Designing a minibinder against a Leuconostoc GNAT family N-acetyltransferase

The binder covers a long stretch of this acetyltransferase: an acidic loop, a glycine-rich loop leading into a helix, and a region lined with aromatic and charged side chains. Its first and fourth helices lie against the loops, while its C-terminal tail reaches toward the aromatic residues.

The target sequence is: MQFRNAIHDDIEMILTIENQGFNQDEAGTRDQYLERIANFPETFIVAEDEQAGVLGFICGPAVNQRFVEDWMYEENPKNIAQGGYQTVQTVAVHQAARGLGLGSQLLSQLTTRAQAAKREAIALTCLADRIPFYEKNGFTNLGPSQSTHAGEQWYNMEKIL

The starting binder, 87 residues long, is: QSEEEREKYLRKHLLIRAAVRAAHENGVKPEDFIRILVEELPAGREILEELRKDFSEEEVKEILKEAARDYARALETGDFDLRYLAR

Here is the predicted structure of the unmutated complex.
Amino acid sequence: MQFRNAIHDDIEMILTIENQGFNQDEAGTRDQYLERIANFPETFIVAEDEQAGVLGFICGPAVNQRFVEDWMYEENPKNIAQGGYQTVQTVAVHQAARGLGLGSQLLSQLTTRAQAAKREAIALTCLADRIPFYEKNGFTNLGPSQSTHAGEQWYNMEKIL
Amino acid sequence: QSEEEREKYLRKHLLIRAAVRAAHENGVKPEDFIRILVEELPAGREILEELRKDFSEEEVKEILKEAARDYARALETGDFDLRYLAR
Repeated sequence: MQFRNAIHDDIEMILTIENQGFNQDEAGTRDQYLERIANFPETFIVAEDEQAGVLGFICGPAVNQRFVEDWMYEENPKNIAQGGYQTVQTVAVHQAARGLGLGSQLLSQLTTRAQAAKREAIALTCLADRIPFYEKNGFTNLGPSQSTHAGEQWYNMEKIL
Repeated sequence: QSEEEREKYLRKHLLIRAAVRAAHENGVKPEDFIRILVEELPAGREILEELRKDFSEEEVKEILKEAARDYARALETGDFDLRYLAR
């Protein structure tokens, strides 16, 4: 498994993986993912199997804001150069490769890049059933988020770097 | 890379996932993964038969070691077949 920055040509596999994990109302669009690849490729990491191709990805912009908010998914800002907070918008794994620890490997790859860029923390929101996964990966549950996306209760997770 | 070659390795990953899930559902310890999968789990026989259609015996041995590492990682992190990890 090799980890690298996403490129434009990854778009079809990224959308395939995205649509395996989310219904059409939740899934990011082609235009959104093309914008993300263009604006923060340094923090858009794909996992590529030499033979099977792209099997997963992690993405999110680095910003000067501690907590993830809904506007970030729409604006997809460019990365700040140093410091701030590494956000995670999406961690997604191809259906054939789920449950094999690839999500944790993607998170580890992003962590290494965030440390190199002197980010203060990694920040995300997740549903309650994901909290144990993030806690095992060094995140702390900071409690309920103000986000009401999709009518769900989201929790702010933070990994201090 | 041909589409046929890509599909072969996607089948490998699906079979590794099936092995990891079977071990997890049966409370298998990571150090016992290969032994219990091969000797005790009914799903293990089926998985090995499917792997042998595409891979040599030496390749199957390496795939089982890969699966054991993946199982240990999945247990450590709690990453078992989650549809969506972050939003």

Every structure and effect on binding here is a prediction, presumably a reasonable guess, and none has been measured. Each mutant is made from the best design so far, the incumbent, and compared with it. Changes are always to the binder.

1. What do D79S and R87W do to the tail? Asp79 touches the target's Gly101 and Phe133 and hydrogen-bonds to its Gly103 backbone, while Arg87 meets target His149 and Trp154. The pair is predicted to be damaging, so the starting design stays. The mutant cannot be placed reliably; losing either charge may be responsible.

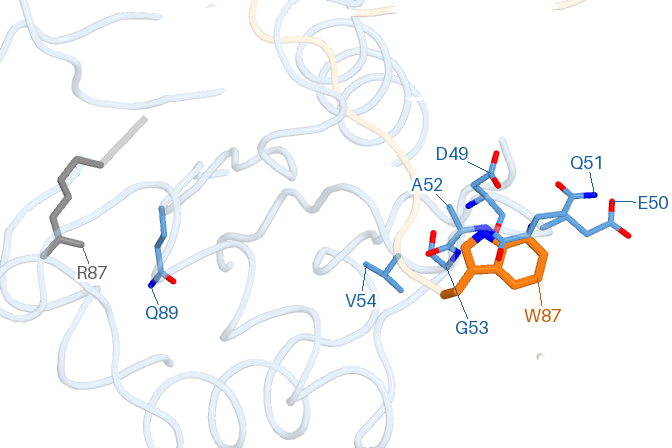
R87W, overlaid on the earlier pose, with the old side chain gray, the new one orange and target residues including Asp49, Gln51 and Gln89 blue. Here and below, any dashes link polar atoms that lie close in one sampled model; the discussion ignores those that don't recur across predictions.

2. What about Y84Q with R87H? Tyr84 rests on target Phe22, and Arg87 hydrogen-bonds to target His149. This mutant is predicted to destabilize the complex greatly and is dropped. No dependable arrangement emerges, though the shorter histidine may lack arginine's reach, and glutamine has no ring to offer Phe22.

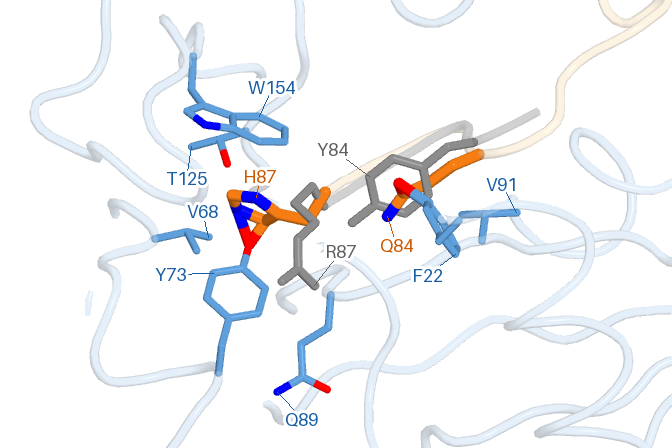
R87H and Y84Q near target Phe22, Tyr73 and Trp154.

3. Suppose we combine Q1M, Y9F, R73F and E76K? Gln1 and Tyr9 touch target Gln51, Arg73 hydrogen-bonds to the target's Leu100 backbone, and Glu76 grazes its Lys136. The set is predicted to be severely damaging and is discarded. Its placement is uncertain. Phenylalanine cannot make arginine's hydrogen bond, but any of the four changes could contribute.

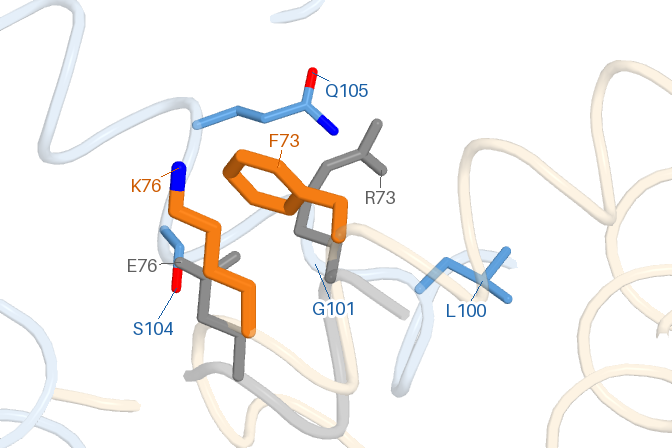
R73F and E76K beside target Leu100, Gly101, Ser104 and Gln105.

4. How does R73H fare alongside R83T? Arg73 lies against the target's Leu100, Gly101 and Gln105, whereas Arg83 only brushes its Arg98 and Arg130. The changes are predicted to destabilize the complex, and the incumbent stands. With no trustworthy pose to inspect, suspicion falls on position 73, which has more contacts to lose.

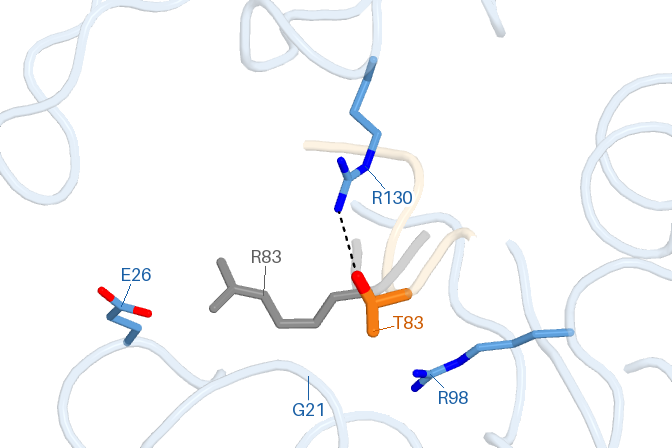
R83T with target Gly21, Glu26, Arg98 and Arg130.

5. What follows from E5V, H13Y, L14E and L85R? In the first helix, Glu5 has no steady partner, His13 hydrogen-bonds to target Asp49, and Leu14 touches target Ala96. The tail's Leu85 sits among target Val91, Phe133 and Tyr134. The combination is predicted to be advantageous and becomes the incumbent. Val5 now meets target Gln51, Tyr13 keeps the Asp49 bond while also packing against that residue, Glu14 stays on Ala96, and Arg85 moves to target Phe22. Fuller coverage of the acidic loop may help, but no change is isolated.

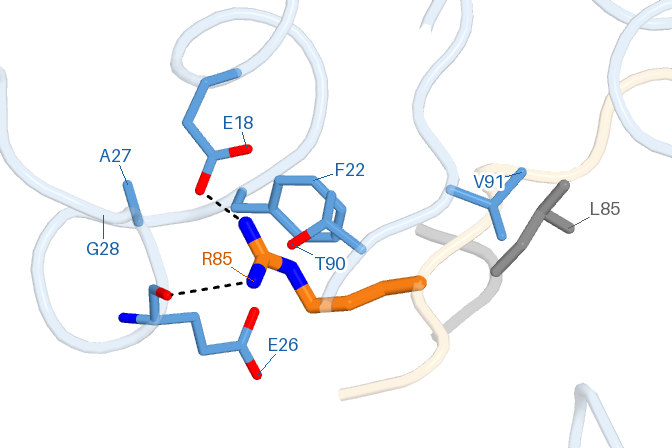
L85R among target Glu18, Phe22, Glu26 and Thr90.

6. What happens with Y13H and R73E? Tyr13 contacts target Asp49 and Leu55, and Arg73 hydrogen-bonds to the target's Leu100 backbone and Gln105. The mutant is predicted to be strongly damaging and is not kept. It has no convincing pose. Glutamate cannot donate a hydrogen bond to a backbone carbonyl, a plausible cost on top of the smaller ring at 13.

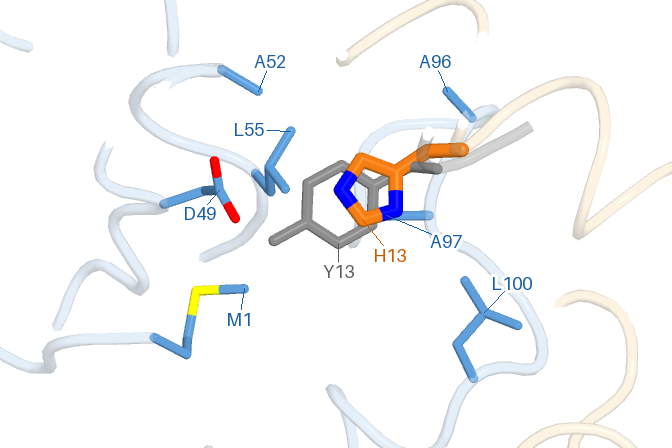
Y13H beside target Met1, Asp49, Leu55 and Ala96.

7. Where do Y9H and D79A take us? Tyr9 covers target Gln51 and Ala52, while Asp79 bonds to the target's Gly101 backbone and touches its Phe133. They are predicted to destabilize the complex, so the incumbent remains. His9 keeps both neighbors, but Ala79 makes only glancing contact. The likelier cost is removing an acid near the start of a target helix, where backbone amides welcome negative charge.

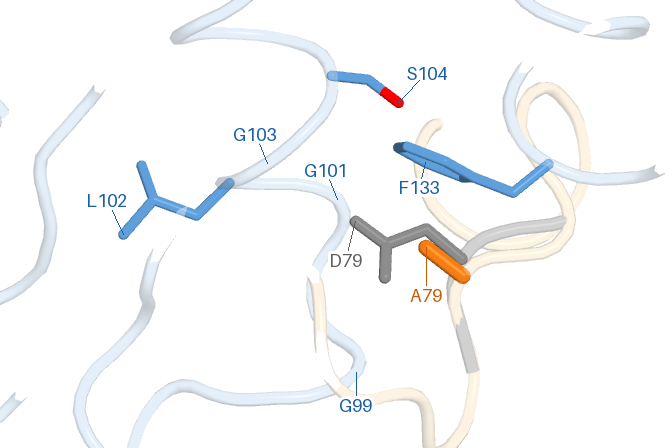
D79A near target Gly101, Gly103, Ser104 and Phe133.

8. What should we expect of E14Q, R73M, D79R and R87Y? Glu14 touches target Ala96, Arg73 and Asp79 hold the glycine-rich loop, and Arg87 now forms a salt bridge with the target's Asp70. The set is predicted to be highly damaging and is set aside. Its contacts cannot be read with confidence, but every change removes or reverses a charge, so several polar interactions may fail together.

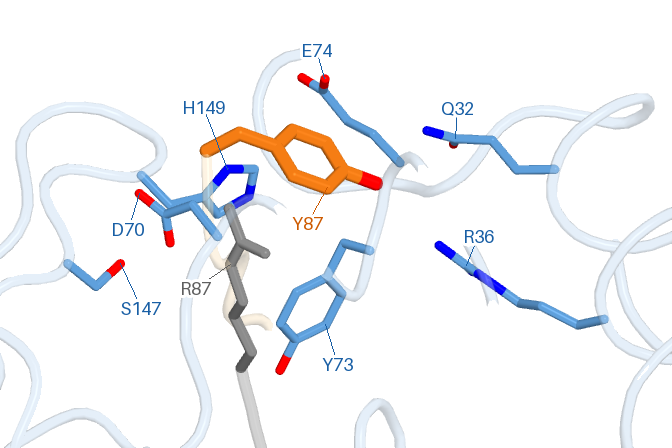
R87Y, overlaid on the earlier pose, with target Asp70, Tyr73 and His149.

9. How do the helices respond to R17L and D70P? Arg17 hydrogen-bonds to the target's Arg98 backbone, and the binder's Asp70 lies against target Leu100. The pair is predicted to destabilize the complex severely, and neither is kept. Both new residues retain those neighbors, but Leu17 cannot make the hydrogen bond. Proline probably also strains the fourth helix, since it lacks the amide hydrogen a helix uses.

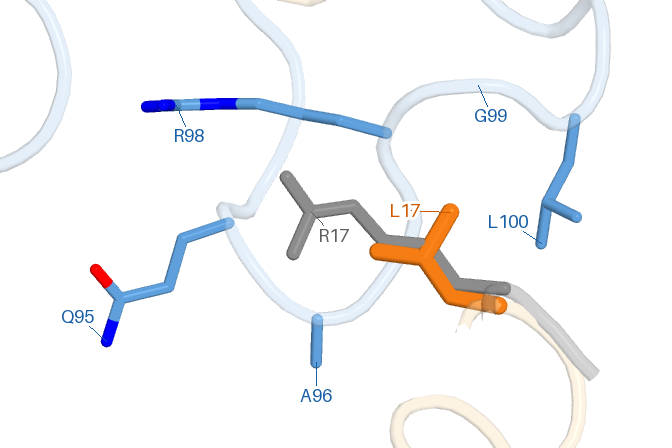
R17L beside target Gln95, Arg98 and Leu100.

10. What if I16L and T77L put leucine in both helices? Ile16 packs against target Leu100, and Thr77 against target Ser104. The mutant is predicted to be damaging, leaving the incumbent in place. Each leucine only skims its partner, and binder Arg73 and Asp79 lose hydrogen bonds. The original beta-branched shapes seem to fit more closely at one or both sites.

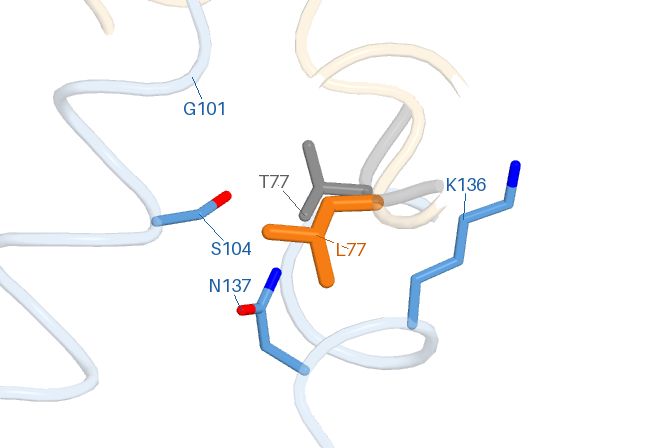
T77L with target Gly101, Ser104, Lys136 and Asn137.

11. And Y13E with D70M? Tyr13 engages target Asp49 and Leu55, while binder Asp70 touches target Leu100. These changes are predicted to be very damaging and are abandoned. No reliable pose is found, but glutamate at 13 would remove aromatic packing and face the negative Asp49, which could explain the loss.

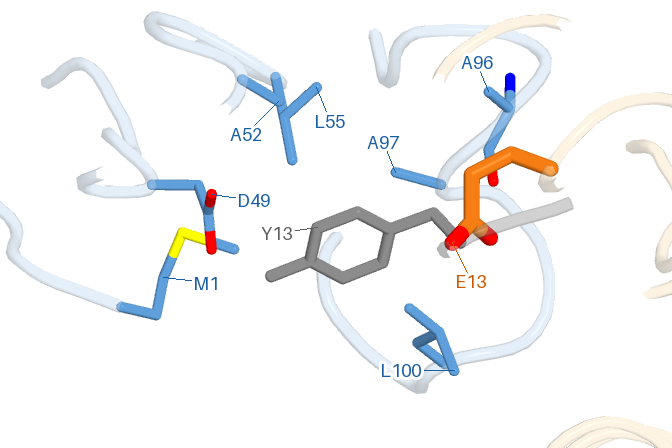
Y13E near target Asp49, Ala52, Leu55 and Ala96.

12. What comes of D70S and R83D? Binder Asp70 sits on target Leu100, and Arg83 lies against target Gly21 and Arg98, its backbone bonded to target Arg130. The pair is predicted to stabilize the complex, giving a new incumbent. Ser70 keeps the Leu100 contact, and Asp83 forms salt bridges with both arginines. Turning repulsion into attraction is a likely reason, although serine may contribute.

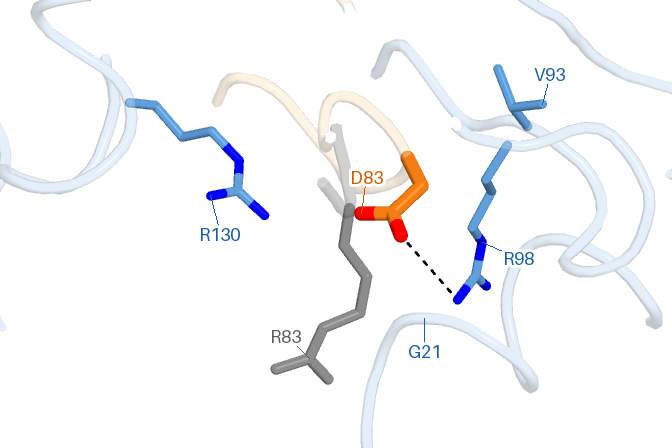
R83D with target Gly21, Val93, Arg98 and Arg130.

13. How does the tail take D83F and R85E? Asp83 pairs with target Arg98 and Arg130, while Arg85 bridges to target Glu18 and touches its Phe22 and Thr90. The mutant is predicted to be tolerated, with no clear gain, so the incumbent stays. Phe83 finds target Gly103 and Phe133, and Glu85 lies against target Arg130, close to the like-charged Asp129. New packing perhaps offsets the lost salt bridges.

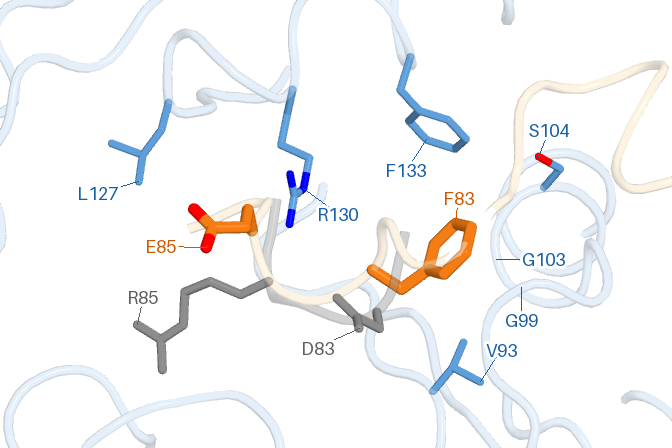
R85E and D83F among target Gly103, Arg130 and Phe133.

14. What do V5T and L10E do in the first helix? Val5 touches target Gln51, and Leu10 spans target Ala52 and His94. They are predicted to destabilize the complex and are not carried forward. Thr5 still meets Gln51, but Glu10 keeps only His94, suggesting that this face prefers nonpolar side chains.

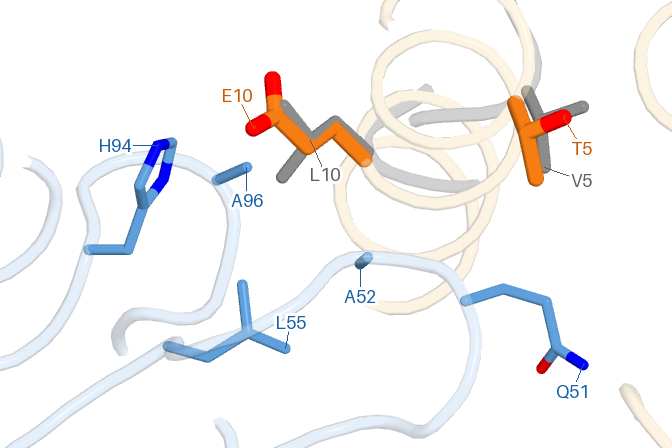
L10E and V5T beside target Gln51, Ala52 and His94.

15. Suppose V5I comes with Y13H, D83R and R85L? Val5 meets target Gln51, Tyr13 nestles among target Met1, Asp49, Ala52, Leu55 and Ala96, and Asp83 and Arg85 make their salt bridges. The mutant is predicted to be damaging, and the incumbent holds. Ile5 keeps Gln51, and Leu85 returns to target Val91, Phe133 and Tyr134. However, His13 reaches only Asp49 and Leu55, and Arg83 again faces target Arg98, so thinner packing and repulsion are plausible causes.

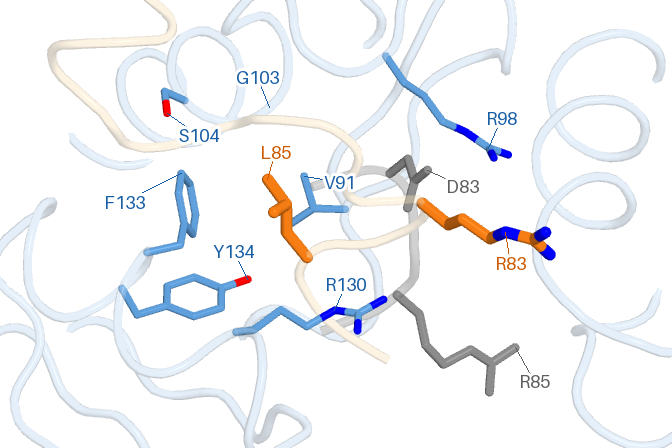
R85L and D83R, with the old binder overlaid on the new pose, near target Val91, Arg98, Phe133 and Tyr134.

16. What about R73K with Y84S? Arg73 bonds to the target's Leu100 backbone and touches its Gly101 and Gln105, while Tyr84 now only grazes target Phe22, Val91 and Arg130. The pair is predicted to be roughly neutral and is not adopted. Lys73 keeps Gly101, Ser84 meets Val91, and the backbone of binder Ala86 gains a bond to target Tyr134. Retaining a long, positive side chain at 73 may be enough.

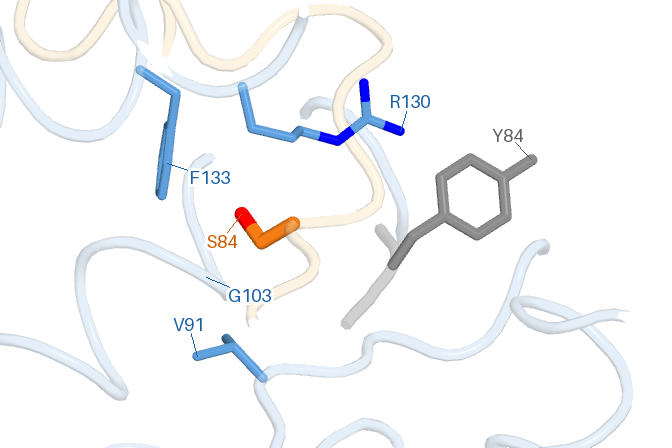
Y84S, with the old binder overlaid on the new pose, near target Val91, Arg130 and Phe133.

17. How does Y9H behave when paired with E76Q? Tyr9 lies on target Gln51 and Ala52, and Glu76 scarcely reaches target Lys136. The changes are predicted to be tolerated, without displacing the incumbent. Both positions keep their contacts, and binder Lys12 gains a salt bridge to target Asp49. This suggests that D79A is the costly change in mutant 7, though the backgrounds differ.

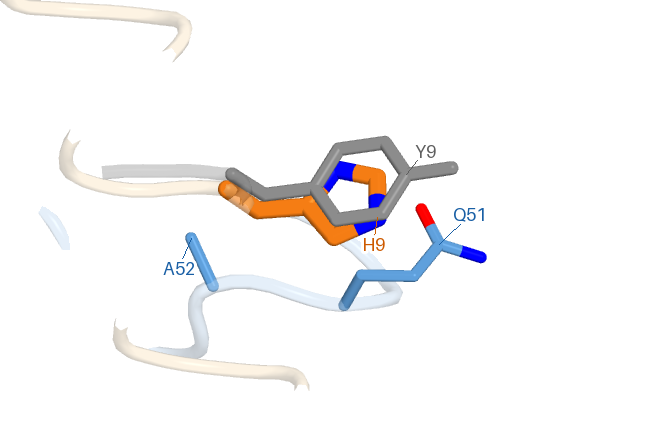
Y9H against target Gln51 and Ala52.

18. What happens with D79E and F80I? In this incumbent Asp79 touches only target Phe133, and Phe80 brushes target Gly99. The mutant is predicted to stabilize the complex and becomes the incumbent. Glu79 hydrogen-bonds to the backbone of target Leu102, Gly103 and Ser104 and to the Ser104 side chain, while Ile80 remains peripheral. The extra methylene probably lets the carboxylate cap the target helix, although F80I is not tested separately.

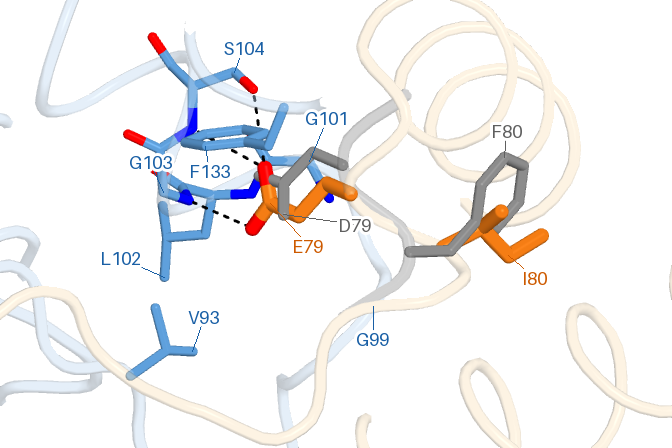
D79E and F80I with target Gly99, Leu102, Gly103, Ser104 and Phe133.

The best design overall is mutant 18, which carries E5V, H13Y, L14E, D70S, D79E, F80I, R83D and L85R and is predicted to form a far more stable complex than the starting binder.

Its sequence is: QSEEVREKYLRKYELIRAAVRAAHENGVKPEDFIRILVEELPAGREILEELRKDFSEEEVKEILKEAARSYARALETGEIDLDYRAR

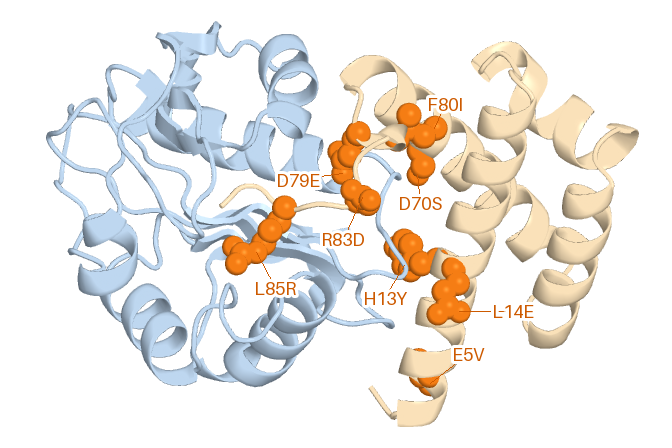
The whole final complex, with the target pale blue, the binder pale orange and side chains that differ from the start as orange spheres.

What, then, does this target want? At its acidic loop, the predictions favor nonpolar residues at binder positions 5 and 10, with either tyrosine or histidine at 9. At 13 they favor tyrosine, which packs broadly while bonding to target Asp49. Around target Leu100 and Ser104, they favor keeping the binder's Ile16, Arg17 and Thr77, a long positive residue at 73, and glutamate at 79 to reach the start of the target helix.

The tail appears more adaptable. Aspartate at 83 and arginine at 85 belong to improved mutants, yet phenylalanine and glutamate together do about as well, and the Asp83 salt bridges are not among the final contacts. Binder Arg87 pairs with target Asp70 amid aromatic side chains, and every mutant replacing it is predicted to bind less well.

The predictions disfavor proline in the fourth helix, acids at 10, 13 or 73, loss of the acid at 79, and a positive charge at 83 facing target Arg98. Because every mutant combines changes, each of these preferences remains an inference.